Side-chain replacements in a minibinder against a contact-dependent growth inhibition immunity protein

A surface rich in acids, amides and exposed backbone is well solvated, so a binder must compensate for the water it displaces from each polar group. That is the problem posed by this site, formed by helices and loops of a contact-dependent growth inhibition system immunity protein from Betaproteobacteria. All structures and binding changes described here are computational predictions, untested by experiment.

Target sequence: MTSQKLNALEQLLGSYFHQDWAEEFDSDKSAIQAIIESEPKEQLLAGAHEIDELLGSSLTSDELGEVLINKLGCYFDPATLGLTCEQWLKKVRQEFQHQH

Starting minibinder, 93 residues: PGEEVLELLKLIVEAGSGTGHNAENILRFMKNNGISDERFVEIADEALTEEELAELVEILYEVAVEGKELSKEDKKTYYAKLRKIFRGLYLAA

Predicted complex (target, then binder):
Amino acid sequence: MTSQKLNALEQLLGSYFHQDWAEEFDSDKSAIQAIIESEPKEQLLAGAHEIDELLGSSLTSDELGEVLINKLGCYFDPATLGLTCEQWLKKVRQEFQHQH
Amino acid sequence: PGEEVLELLKLIVEAGSGTGHNAENILRFMKNNGISDERFVEIADEALTEEELAELVEILYEVAVEGKELSKEDKKTYYAKLRKIFRGLYLAA
């Protein structure tokens, strides 16, 4: 699929958006807030850079969905909010880059 | 105690437990980044206190050996402690 290492996103999204994420967090926004509050700024910025690499790739929406689940371990499905994976990833990138 | 965590994560993955996806992610991350079993143990021992490791081992045993669905509170502990270890793995990678 993709040959790029996505270590920061794998740790950040995979650790929080695990298969039982909805029992731990009320919403994707709540999980993202927990990431921002708990993880070092350097990791958040590394994650944002990896999102830029994913969005700059030639992956289709379906391929991005496979990356989220199978590569990153992210069990949140953006379609539940009516969003594409690309749209959701843009929101996550903005949150990781935003000063809180 | 970190050795026991790793052994149980491997058992969870071998059993194909539905709650074992996080264990699969951790083991895959280690393989993809060349993190040895010995290095995992060092990282786990640094990431968690001895008491936290013991709590994690008990929960992992329930999943790996007994095939139990964890309570909401045990899931919270399970995921939070594995998250601390995963952060350590990321930093080592």

Each candidate is made from, and compared with, the current lead, initially the starting design. Residues belong to the binder unless assigned to the target.

1. I12A with H21Q scores about level with the starting design. Position 12 has no steady target contact in either form. In helix 2, H21 hydrogen-bonds to and rests against target Y75, whereas Q21 lies against target Q19. Other contacts rearrange, with N25 gaining hydrogen bonds to the target backbone, so gains may offset losses. Neither replacement is kept.

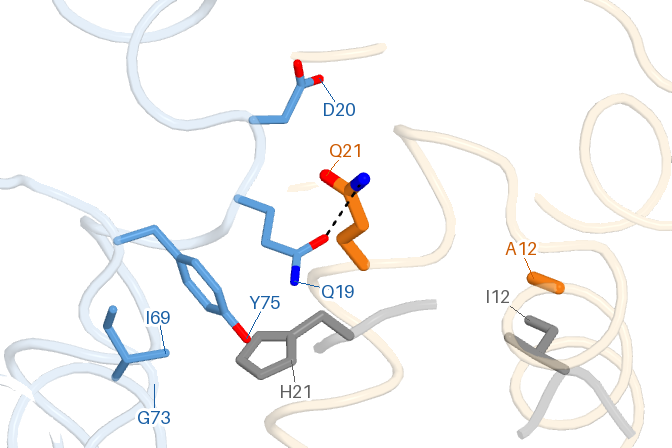
H21Q and I12A, with old side chains gray, new ones orange, and target residues, including Q19 and Y75, blue. Dashes in these pictures mark polar contacts in a single prediction; the text follows the consensus of the predictions, so the two can differ.

2. Y79F with R83F, both in helix 5, is predicted to impair binding severely and is dropped. In the lead, Y79 hydrogen-bonds to target D20, while R83 bonds to the backbone of target S15 and forms a salt bridge with target E24. Phenylalanine can supply none of these interactions, a plausible cause, but the candidate cannot be placed reliably and neither replacement is isolated.

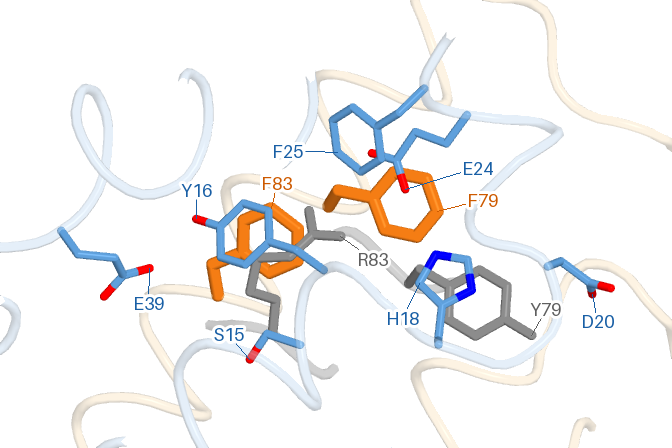
R83F and Y79F with target S15, Y16, H18, D20 and E24.

3. Y79L scores below the current lead and is discarded. Leucine retains tyrosine's packing against target H18 and touches target E24, but gives up both the packing and the hydrogen bond with target D20. G18 and H21 also lose contacts. Aliphatic bulk appears to be a poor substitute for a ring and hydroxyl that reach the aspartate.

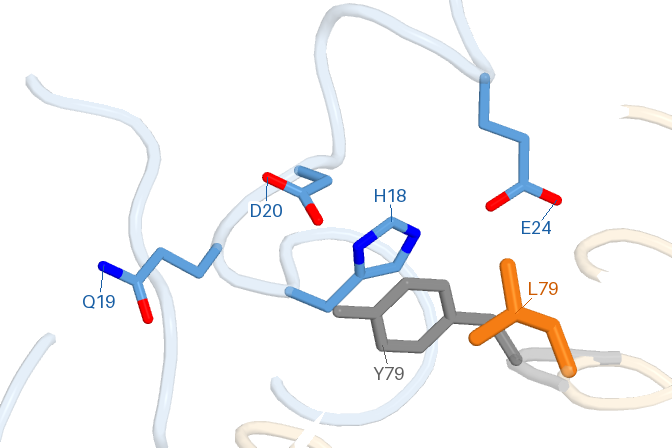
Y79L with target H18, Q19, D20 and E24.

4. G20L with A93Q leaves predicted binding essentially unchanged, and the lead stands. Position 20 in helix 2 makes no lasting contact as either residue. The terminal A93 only grazes target N7, and glutamine finds no steady partner. H21 loses its packing against target Y75 at no evident cost.

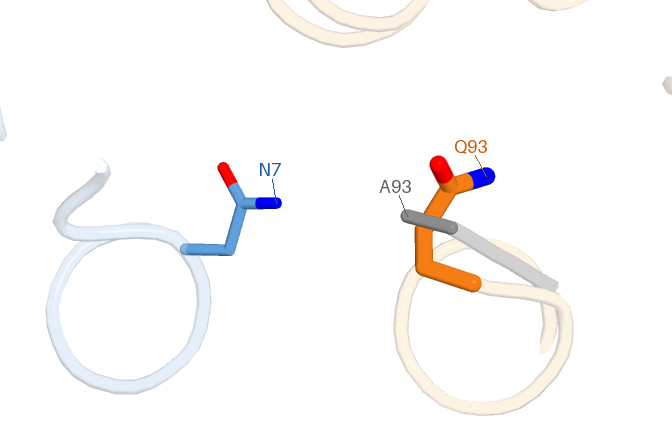
A93Q with target N7.

5. F29Y is expected to hurt binding and is not retained. F29, in helix 2, lies against target N7 and E10, while tyrosine keeps only the N7 contact. The added hydroxyl may be difficult to accommodate without moving the ring off the glutamate.

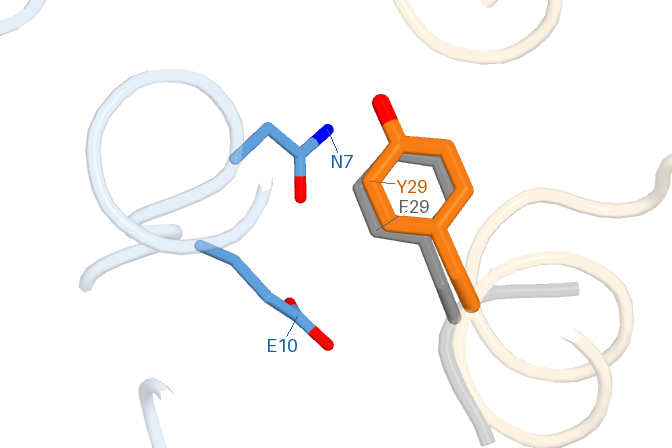
F29Y with target N7 and E10.

6. Combining R28G and R87Y makes little predicted difference, so neither is carried forward. Their salt bridges, to target E10 and E39 respectively, disappear. However, Y87 in helix 5 settles against target Q11, P40 and Q43, and N25 gains hydrogen bonds to the target backbone. New contacts may compensate, or the two salt bridges may contribute little.

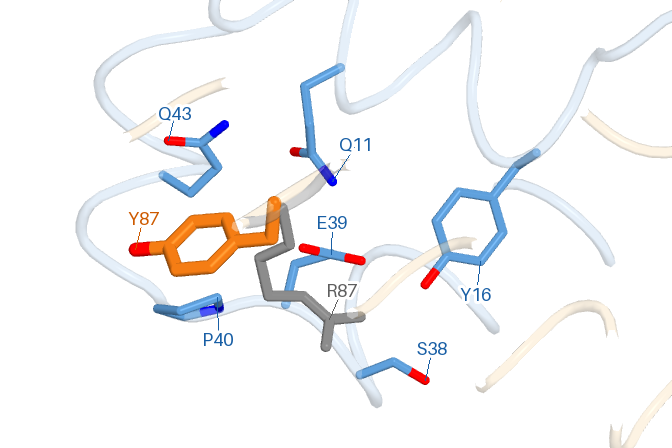
R87Y with target Q11, E39, P40 and Q43.

7. N25Q is predicted to improve binding, and this candidate becomes the current lead. From helix 2, asparagine only brushes target E10 and G73. Glutamine packs against target E10 and hydrogen-bonds to the backbone of target E10 and L72. One extra methylene apparently brings the same amide group within reach of these main-chain partners.

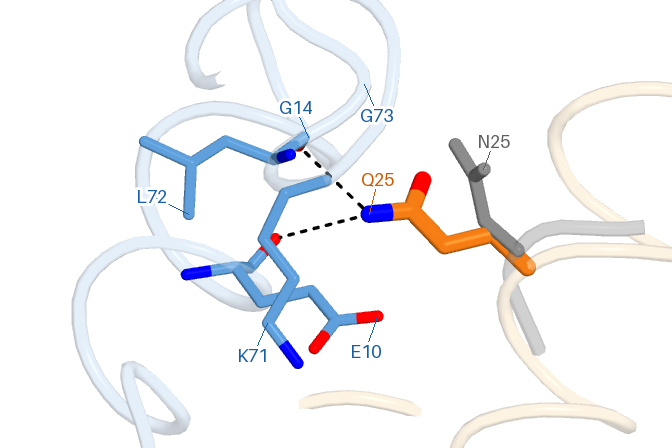
N25Q with target E10, L72 and G73.

8. With N32Y, the candidate scores below the new lead and is set aside. N32, in helix 2, scarcely reaches target K5; tyrosine packs against it, and Q25 gains a hydrogen bond to target E10. These added contacts do not explain the decline.

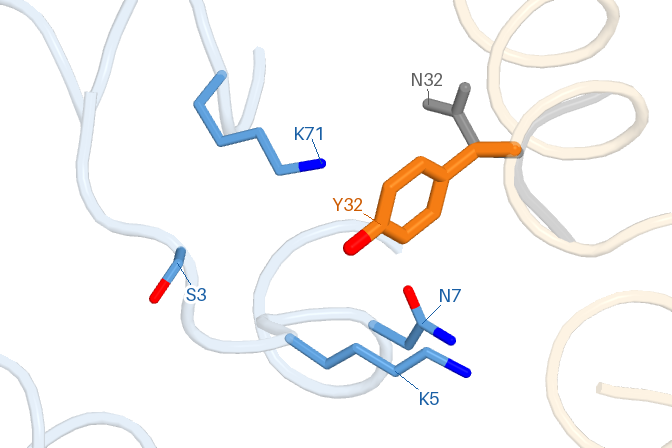
N32Y with target S3, K5, N7 and K71.

9. R28L is expected neither to help nor to hurt, and is not kept. In the current lead, this helix 2 arginine no longer pairs with target E10 and merely skims target N70. Leucine has no steady contact, which suggests that the charge is dispensable here.

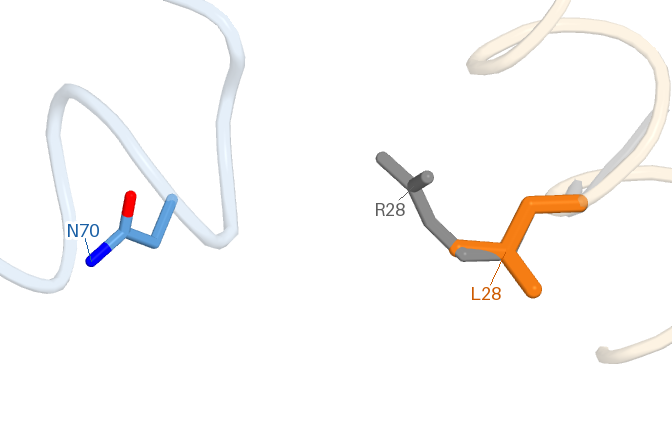
R28L with target N70.

10. T19N with Y79K scores far below the current lead and is rejected. Loop position 19 loses only marginal contact with target Q19 and D20. K79 still lies against target H18 but, despite its positive charge, does not take over tyrosine's bond to target D20. Q25 also loses its bond to the backbone of target L72. The change at 79 is the likelier cause, although the pairing prevents a firm assignment.

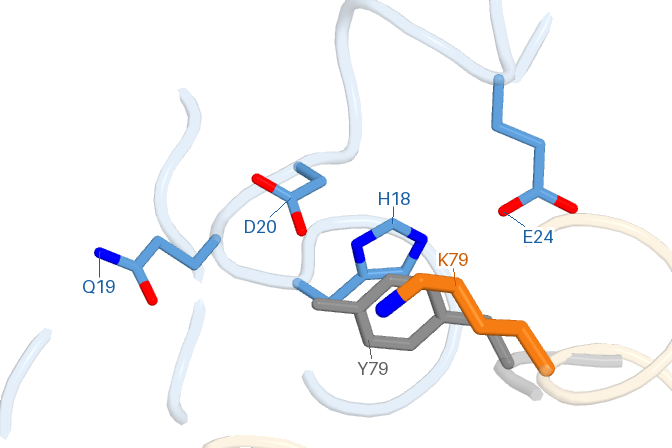
Y79K with target H18, Q19, D20 and E24.

11. K72I scores on a par with the current lead, which stays. Lysine and isoleucine alike make only glancing contact with target E23, so this helix 5 position seems peripheral. Added packing between K75 and that glutamate brings no evident benefit.

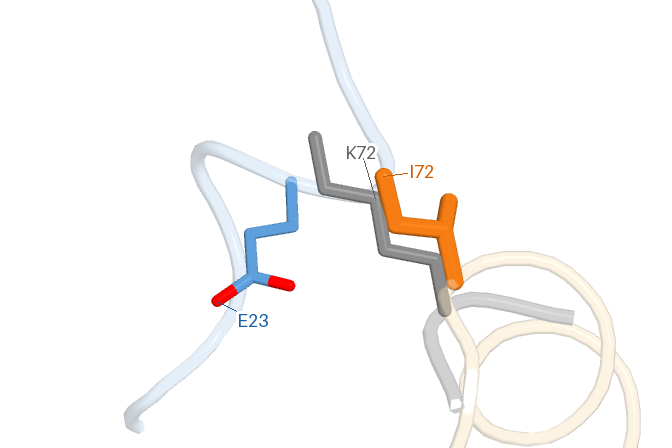
K72I with target E23.

12. N22M with E58R scores above the current lead, and both replacements are carried forward. In helix 2, N22 hydrogen-bonds to the backbone of target G14; methionine instead packs against target S15 and H18, while H21 loses its bond to target Y75. Position 58, in helix 4, has no steady target contact before or after. A flexible nonpolar chain fitting over the serine and histidine could explain the gain, but a contribution from E58R cannot be excluded.

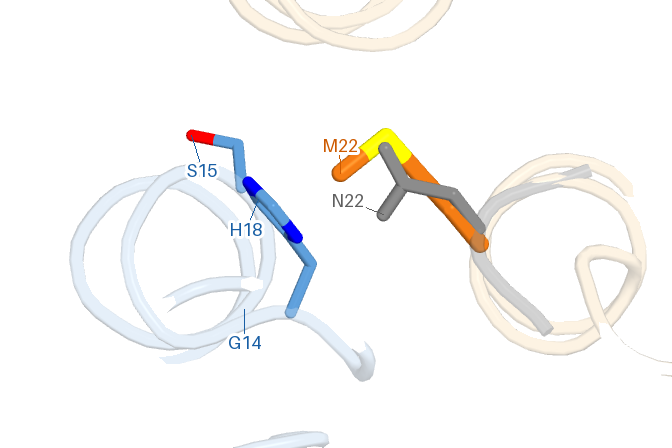
N22M with target G14, S15 and H18.

13. H21Q, now alone, has no appreciable effect on predicted binding, and histidine is retained. Glutamine gives up the side-chain hydrogen bond and packing with target Q19, yet preserves the backbone bond to that residue and the packing against target Y75. The imidazole ring therefore seems inessential.

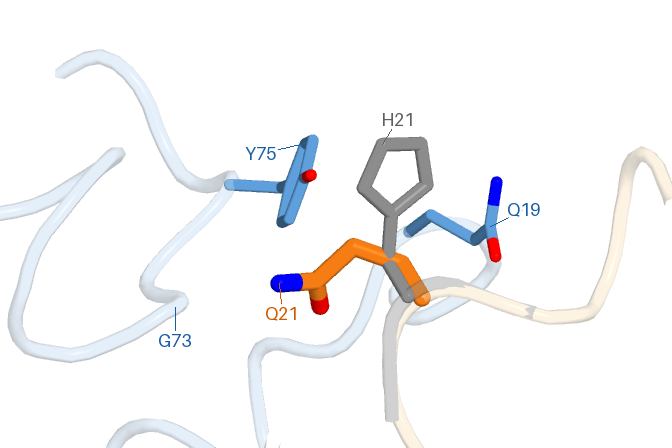
H21Q with target Q19, G73 and Y75.

14. Together, M22W and Y79R are predicted to impair binding, leaving the lead unchanged. Tryptophan covers target S15 and H18 as methionine does. Arginine touches target H18 and E24 and forms a salt bridge with target E23, but abandons target D20; the backbone bonds from G18 and H21 to target Q19 also vanish. This again suggests a preference for tyrosine at 79, though tryptophan's bulk may share responsibility.

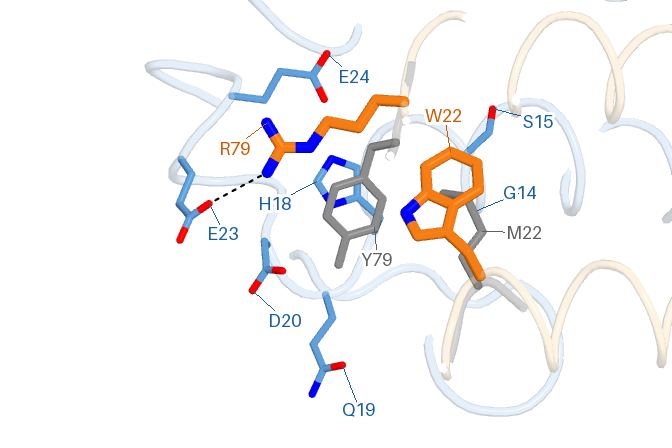
Y79R and M22W with target S15, H18, D20, E23 and E24.

15. Q25D is expected to hurt binding greatly and is not adopted. Glutamine's bonds to the backbone of target E10 and L72 are lost, aspartate makes no steady contact, and the binder shifts on the target. Aspartate is as short as the original asparagine, lacks its side-chain hydrogen-bond donor, and may be repelled by target E10.

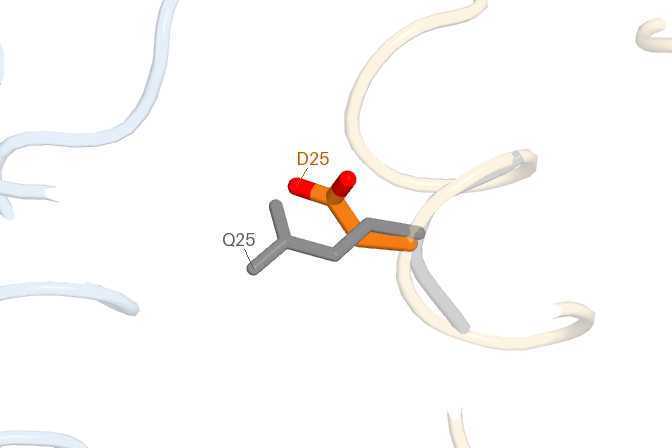
Q25D, with the old binder superimposed on the new pose.

16. K75Y with R83T, both in helix 5, scores far below the current lead and is dropped. K75 forms salt bridges with target D20 and E23, whereas tyrosine hardly reaches D20. Threonine preserves R83's packing against target S15 and Y16, but loses the bond to the S15 backbone and the salt bridge with target E24. Removing positive charge opposite this acidic patch probably drives the decline, with each replacement's share unresolved.

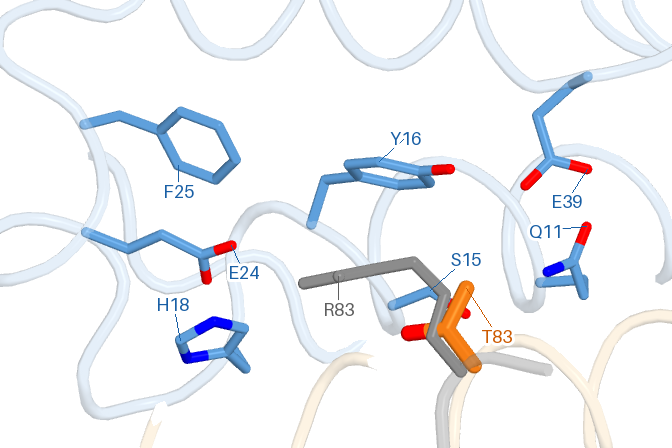
R83T with target S15, Y16 and E24.

The best design overall is candidate 12, which carries N22M, N25Q and E58R and scores far above the starting design in predicted binding.

Final sequence: PGEEVLELLKLIVEAGSGTGHMAEQILRFMKNNGISDERFVEIADEALTEEELAELVRILYEVAVEGKELSKEDKKTYYAKLRKIFRGLYLAA

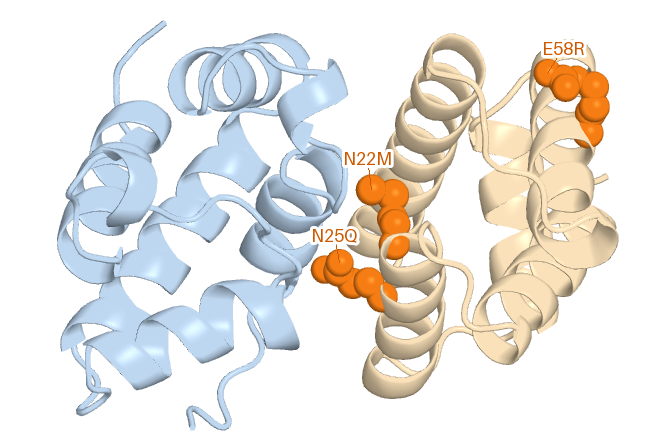
The final complex, with the target pale blue, the binder pale orange, and side chains that differ from the start as orange spheres.

The predictions favor an interface carried by binder helices 2 and 5, an arrangement modelled with confidence. On helix 2, they favor glutamine at 25, a neutral amide long enough to reach the target backbone, and phenylalanine at 29 against target N7 and E10. Methionine at 22 appears to suit target S15 and H18, although it was introduced only alongside E58R.

On helix 5, they favor tyrosine at 79, which both packs against target H18 and hydrogen-bonds to target D20. Long, positive side chains at 75 and 83 complement target D20, E23 and E24, on evidence from paired replacements. F86 and Y90 add aromatic packing around target Q11 but were never varied. Positions 21, 28 and 72 tolerate the replacements tried. The predictions argue against aspartate at 25, tyrosine at 29 or 32, exchanging Y79 for an aliphatic or basic residue, and stripping away the positive charges that face the target's acidic patch.